The BRCT domain of human microcephalin poses a mixed chemical problem. At this site, an antibody must cover aromatic rings, meet the polar backbone of a loop and accommodate a cluster of positive charges, all in competition with water.

Target: MAAPILKDVVAYVEVWSSNGTENYSKTFTTQLVDMGAKVSKTFNKQVTHVIFKDGYQSTWDKAQKRGVKLVSVLWVEKCRTAGAHIDESLFPA

Starting antibody Fv: VH: QVQLVQSGAEVKKPGSSVKVSCKASGYTFYKYDISWVRQAPGQGLEYLGIIMVLPGETNYNEKFKGRVTITADKSTSTAYMELSSLRSEDTAVYYCARDGGGGGGSDYPLDVWGQGTMVTVSS VL: DVVMTQSPLSLPVTLGQPASISCRSSQSLVDEDDDNLLYWFQQRPGQSPRRLIYKATNLDSGVPDRFSGSGSGTDFTLKISRVEAEDVGVYYCMQGIQLPYTFGQGTKLEIK

All structures and binding effects here come from computer models, not measurements. Numbering is sequential along each chain. Antibody residues are marked VH or VL, and unmarked residues belong to the target. Each design is built on and compared with the template, the best design so far.

## Design 1: VH Pro55Leu

VH Pro55 rests against Trp16 and Tyr56. Is the leucine variant worse at binding than the template?

Prediction: Yes, worse. Leucine touches the same rings, but the salt bridge from VH Asp107 to Lys65 disappears. Removing the rigid proline may alter how the antibody sits.

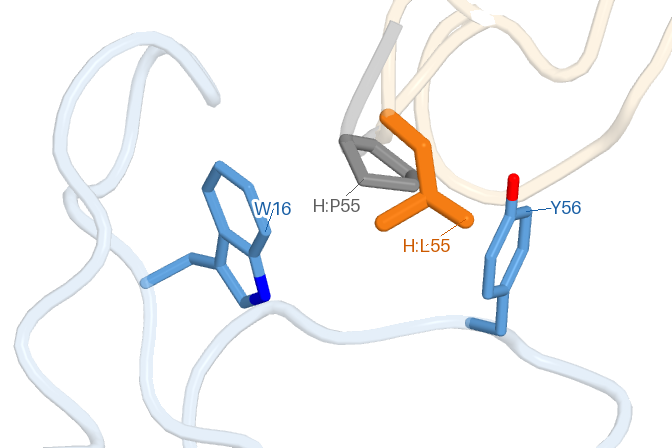
VH Pro55Leu beside Trp16 and Tyr56, with the old side chain gray, the new one orange and target residues blue. The close-ups each come from a single predicted structure, whose polar contacts are dashed; the discussion ignores those that don't recur across predictions.

## Design 2: VH Asp107Tyr

VH Asp107 pairs with Lys65. What's the likely effect of tyrosine here?

Prediction: Likely a loss in binding. The ring lies against Lys62 and Lys65, but this salt bridge and others from VL vanish. Packing seems a poor trade for charge pairing here.

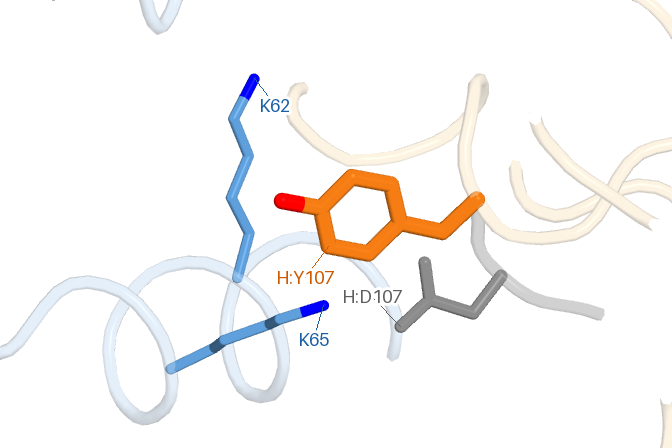
VH Asp107Tyr with Lys62 and Lys65.

## Design 3: VL Glu32Gln

VL Glu32 touches Lys45 and forms a salt bridge with Arg66. Would I regret ordering glutamine?

Prediction: Probably; binding gets slightly worse. The neutral amide hydrogen-bonds to Thr42 and touches Asn44 instead, apparently not quite replacing the charge attraction.

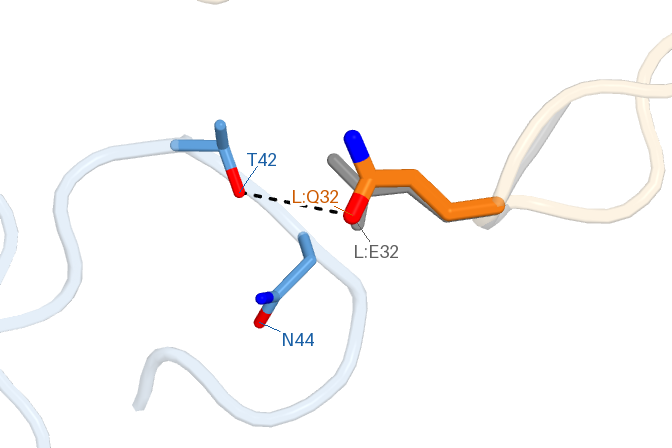
VL Glu32Gln near Thr42 and Asn44, with the old binder overlaid on the new pose.

## Design 4: VH Tyr30Phe

VH Tyr30 lies against Asn19 and Gly20 and hydrogen-bonds to the Ser18 backbone. Is phenylalanine a gain or a loss?

Prediction: Seemingly a gain. The ring keeps its packing without the hydrogen bond, and VH Leu54 now reaches Gly20. Stripping water from the hydroxyl may have cost more than its bond repaid. This becomes the template.

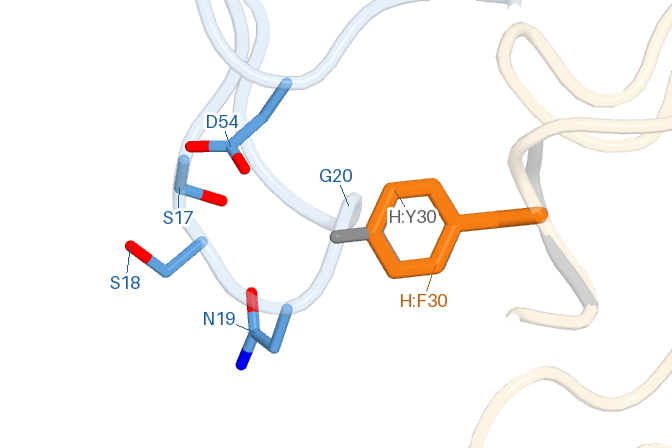
VH Tyr30Phe beside Ser18, Asn19 and Gly20.

## Design 5: VH Phe30Asn + VH Met52Ile

VH Phe30 covers Asn19 and Gly20, while VH Met52 grazes Tyr56. Would you expect these substitutions to loosen the hold?

Prediction: Yes, it loosens. Asparagine bonds to the Asn19 backbone but gives up the ring's packing, and isoleucine stays marginal. The lost packing is a plausible cause, though neither substitution is tested alone.

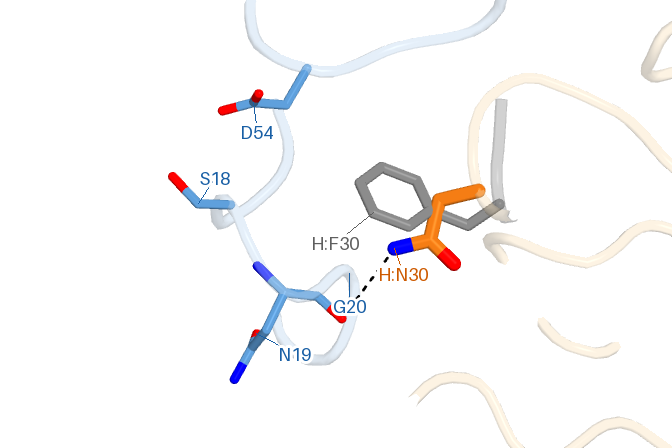
VH Phe30Asn beside Asn19 and Gly20.

## Design 6: VH Leu54Val

VH Leu54 nestles among Trp16, Gly20, Gly55 and Tyr56. Is valine's effect on affinity positive, negative or null?

Prediction: Negative. Valine loses Gly55 and Tyr56, and the antibody shifts position. It is probably too short to span this patch.

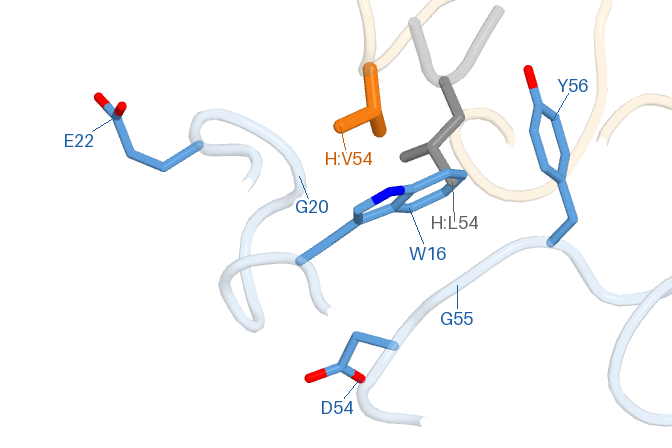
VH Leu54Val among Trp16, Gly20, Gly55 and Tyr56.

## Design 7: VH Pro55Glu + VL Tyr101Arg

VH Pro55 contacts Trp16 and Tyr56, while VL Tyr101 has no lasting target contact. Does this variant bind worse than the template?

Prediction: No, better. Glutamate keeps Trp16, and arginine finds no steady target partner. Elsewhere, VH Tyr108 settles against Gln57 and Ser58 and hydrogen-bonds to Asp61, while VH Asp107 releases Lys65. The gain may be indirect, and both substitutions enter the template.

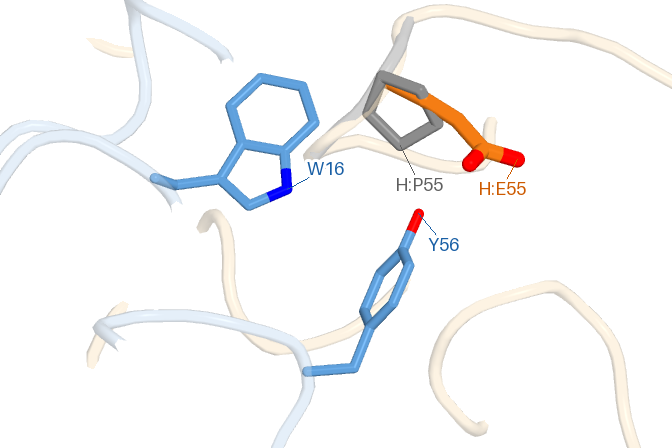
VH Pro55Glu with Trp16 and Tyr56.

## Design 8: VH Asp107Ser

VH Asp107 now lacks a stable target partner. What is serine likely to do?

Prediction: Likely weaken binding. Serine has no partner either, and VH Glu55 leaves Trp16. Direct contacts explain little, but negative charge may help at a distance, which would also fit the tyrosine result.

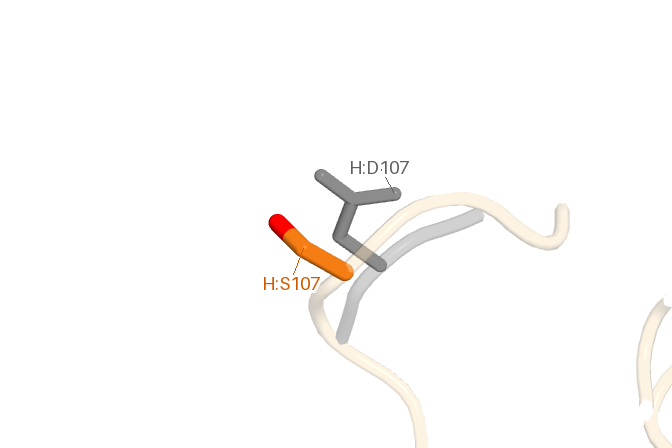
VH Asp107Ser, with no target residue close enough to draw.

## Design 9: VH Leu54Tyr

VH Leu54 still spans Trp16, Gly20, Gly55 and Tyr56. Is tyrosine an order I'd regret?

Prediction: Probably; binding gets far worse. Tyrosine reaches Asn23 and bonds to the Glu22 backbone but loses Gly55, while VH Glu55 slips off Trp16. Taken with valine, this suggests a space fitted to leucine's size and shape.

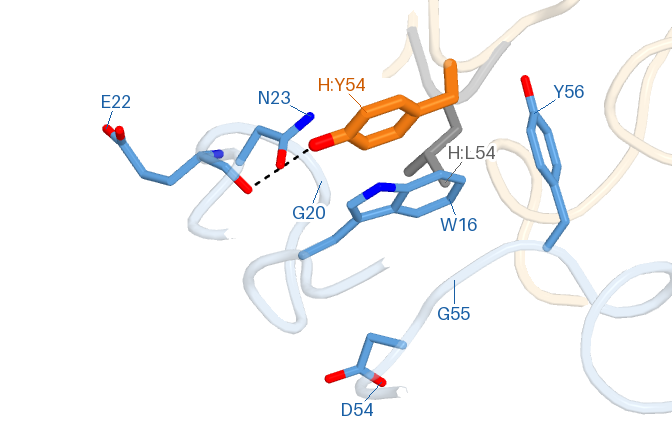
VH Leu54Tyr with Trp16, Glu22, Asn23 and Tyr56.

## Design 10: VH Thr28Ile + VH Lys31Arg + VH Glu55Lys + VH Gly101Glu

VH Thr28 has no steady contact, VH Glu55 touches Trp16, and the backbones of VH Lys31 and VH Gly101 bond to Gln57 and Ser58, respectively. Is this combination a gain or a loss?

Prediction: Seemingly a loss. Arginine adds a salt bridge to Asp54, and lysine contacts Trp16 and Tyr56. Neither isoleucine nor the new glutamate engages the target. The contacts identify no single cause.

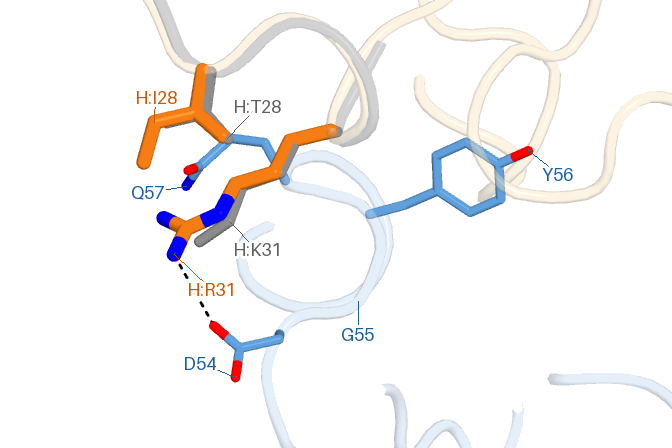
VH Lys31Arg + VH Thr28Ile, with Asp54 and Gln57.

## Design 11: VH Phe30Arg

VH Phe30 leans on Asn19 and Gly20. Would arginine loosen the antibody's hold?

Prediction: No, the hold is about the same. Arginine bonds to the Ser18 and Asp54 backbones and pairs with Asp54's charge, perhaps offsetting the lost ring packing. The template keeps phenylalanine.

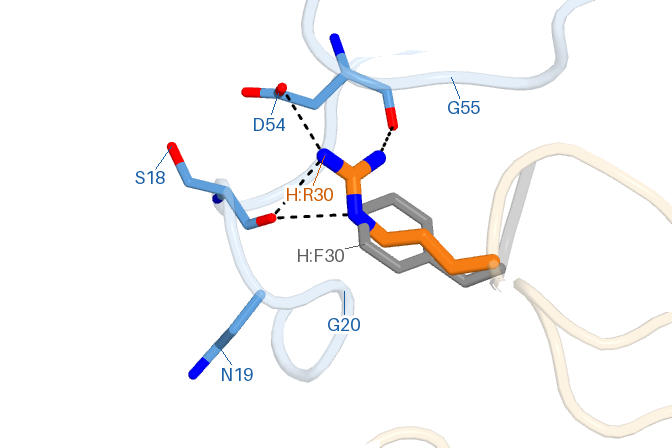
VH Phe30Arg with Ser18 and Asp54.

## Design 12: VH Phe30Arg + VH Met52Tyr + VH Gly101Thr + VL Ala56Gly

VH Phe30 covers Asn19 and Gly20, VH Met52 brushes Tyr56, VH Gly101 bonds to Ser58, and VL Ala56 has no regular contact. Is the effect on affinity positive, negative or null?

Prediction: Negative. Arginine again finds Ser18 and Asp54, tyrosine only brushes Tyr56, and threonine and glycine hold no contact. VH Tyr108 loses packing against Gln57 and Asp61. Arginine alone is neutral, so the other substitutions or their combination probably cause the loss.

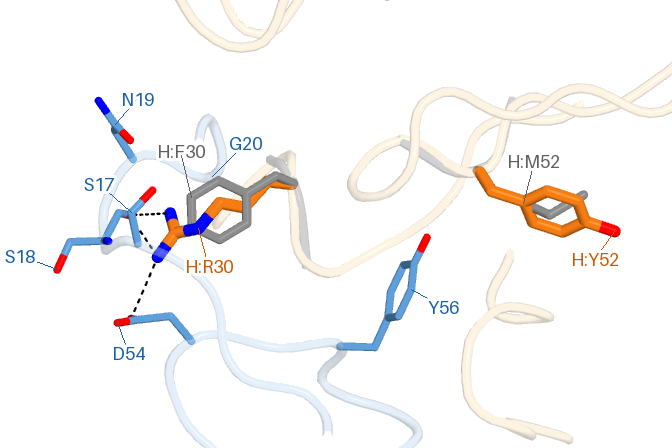
VH Phe30Arg + VH Met52Tyr, with Ser18, Asp54 and Tyr56.

## Design 13: VH Lys31Arg

VH Lys31 bonds to Gln57, backbone to backbone. Is the arginine variant worse at binding than the template?

Prediction: No, they're comparable. The backbone bond survives and a salt bridge to Asp54 appears, perhaps only repaying the cost of displacing water. Lysine stays.

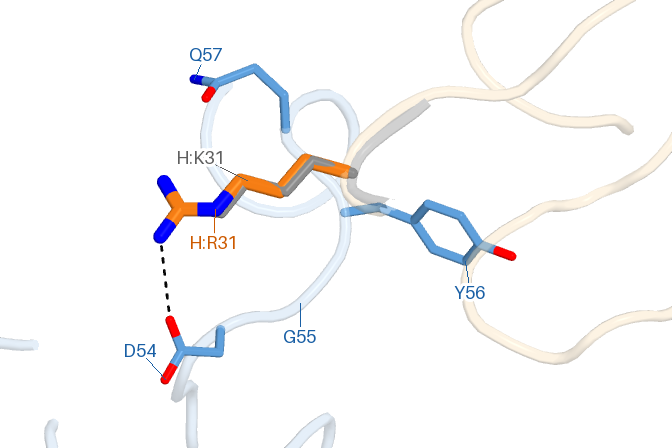
VH Lys31Arg beside Asp54 and Gln57.

## Design 14: VH Phe30Tyr

VH Phe30 sits against Asn19 and Gly20. What's the likely effect of restoring the hydroxyl?

Prediction: Likely a loss in binding. The Ser18 hydrogen bond returns and the packing remains, again suggesting that this hydroxyl costs more than it earns.

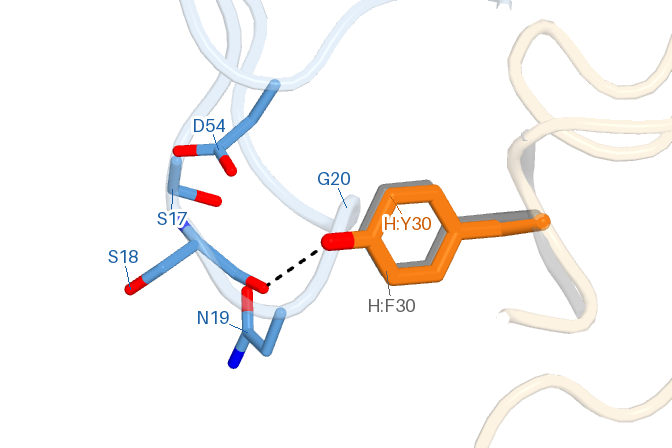
VH Phe30Tyr beside Ser18, Asn19 and Gly20.

## Design 15: VH Val53Ile + VH Gly56Glu + VH Gly101Ala + VL Ala56Gly

VH Val53 skims Tyr56, and the VH Gly101 backbone bonds to Ser58. VH Gly56 and VL Ala56 have no persistent contacts. Would I regret ordering this set?

Prediction: No, it improves binding. None of the new residues steadily touches the target, but VH Lys31 now meets Asp54 and the VH Glu55 backbone bonds to Tyr56. Subtle loop reshaping may explain the gain. The whole set enters the template.

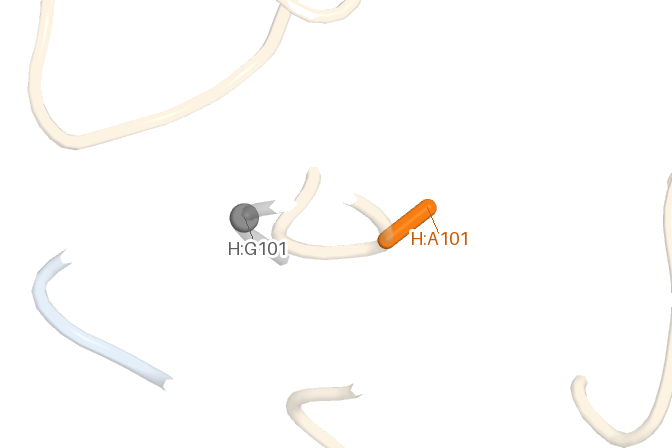
VH Gly101Ala, with the old binder overlaid on the new pose and no target residue close enough to draw.

## Design 16: VH Glu55Ile

VH Glu55 now lies against Trp16 and Tyr56 and hydrogen-bonds to the latter. Is isoleucine a gain or a loss?

Prediction: Seemingly a wash. Isoleucine hardly reaches either ring, but VH Asp33 and the VH Leu54 backbone bond to Tyr56, possibly compensating. Glutamate stays.

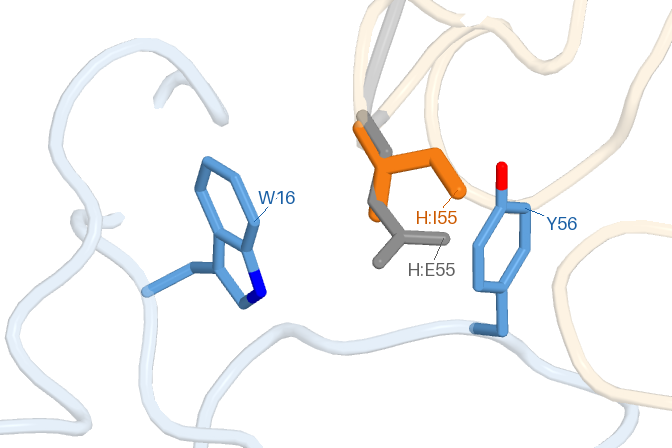
VH Glu55Ile with Trp16 and Tyr56.

## Design 17: VH Asp33Met

In the template, VH Asp33 only grazes Tyr56. Would you expect methionine to loosen the hold?

Prediction: No, it is essentially unchanged. Methionine settles against Tyr56, while backbone bonding to that residue passes from VH Glu55 to VH Ile53 and VH Leu54. These exchanges appear to cancel, and aspartate stays.

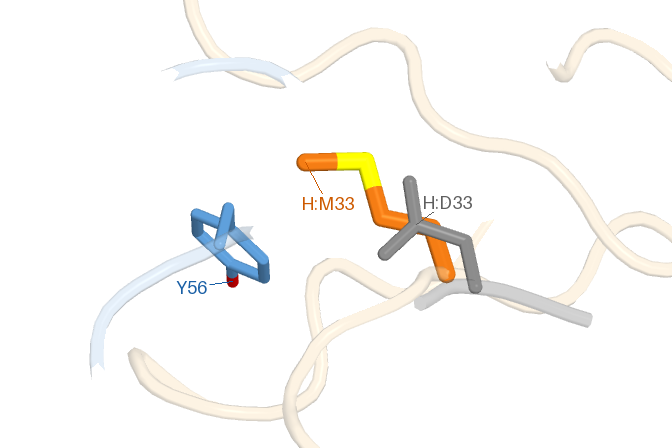
VH Asp33Met beside Tyr56.

## Design 18: VH Gly104Asp + VH Asp107Ser + VL Glu32Asp + VL Gly96Ser

VH Gly104 skims Ser58 and Lys62, and VL Glu32 holds Lys45 and Arg66. VH Asp107 and VL Gly96 lack steady contacts. Is the effect on affinity positive, negative or null?

Prediction: Strongly negative. VH Asp104 bonds to Ser58, VL Asp32 keeps glutamate's partners, and neither serine engages. VH Asp107Ser hurts alone and may contribute, but the contacts don't explain so large a drop.

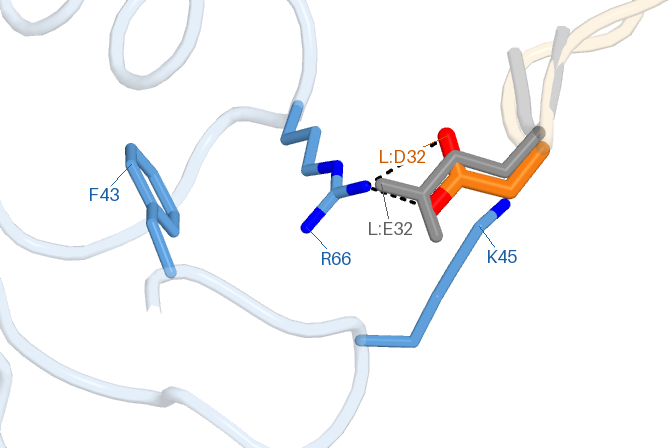
VL Glu32Asp with Phe43, Lys45 and Arg66.

## Design 19: VH Lys31Arg + VH Gly103Pro + VH Tyr108Trp + VL Glu32Asp

VH Lys31 contacts Asp54 and Gln57, and VH Gly103 brushes the surface around Ser58. VH Tyr108 covers Gln57, Ser58 and Asp61, while VL Glu32 holds Lys45 and Arg66. Does this variant bind worse than the template?

Prediction: Yes, far worse. Arginine pairs with Asp54 and proline meets Phe43 and Lys62, but tryptophan loses the Asp61 hydrogen bond and aspartate loses packing against Lys45. Those losses, or a stiffened loop, could be responsible.

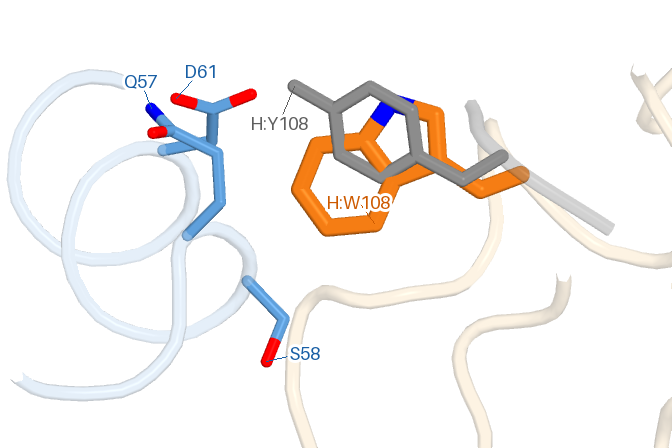
VH Tyr108Trp against Gln57, Ser58 and Asp61.

## What this target wants

The best overall is design 15, with a confidently modelled interface and far better predicted binding than the start. It carries VH Tyr30Phe + VH Val53Ile + VH Pro55Glu + VH Gly56Glu + VH Gly101Ala + VL Ala56Gly + VL Tyr101Arg.

Final sequence: VH: QVQLVQSGAEVKKPGSSVKVSCKASGYTFFKYDISWVRQAPGQGLEYLGIIMILEEETNYNEKFKGRVTITADKSTSTAYMELSSLRSEDTAVYYCARDGAGGGGSDYPLDVWGQGTMVTVSS VL: DVVMTQSPLSLPVTLGQPASISCRSSQSLVDEDDDNLLYWFQQRPGQSPRRLIYKGTNLDSGVPDRFSGSGSGTDFTLKISRVEAEDVGVYYCMQGIQLPRTFGQGTKLEIK

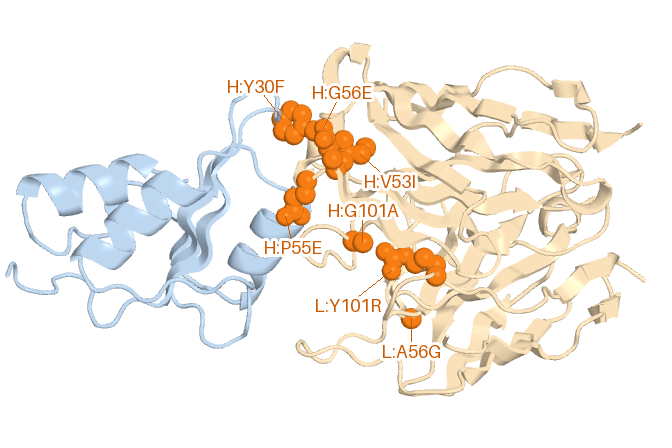
The final complex, with the target pale blue, the binder pale orange and side chains that differ from the start as orange spheres.

The predictions favor a medium-sized hydrophobic side chain, leucine, at VH 54 against Trp16 and Tyr56. At VH 30 they favor phenylalanine over Asn19 and Gly20, or equally arginine reaching Asp54. VH 31, VH 33 and VH 55 each tolerate an alternative, although leucine at VH 55 fares worse than proline.

Along the target's helix, the best model uses backbone bonds from VH Gly100 and VH Gly105 to Ser58, with VH Tyr108 bonding to Asp61. Acidic VL Glu32, VL Asp33 and VL Asp35 meet the cluster of Lys45, Lys65 and Arg66.

The predictions argue against shrinking or enlarging VH Leu54, restoring the hydroxyl at VH 30, or removing the charge from VH Asp107 or, more mildly, VL Glu32. An extra hydrogen bond or salt bridge alone is a weak reason to expect tighter binding here.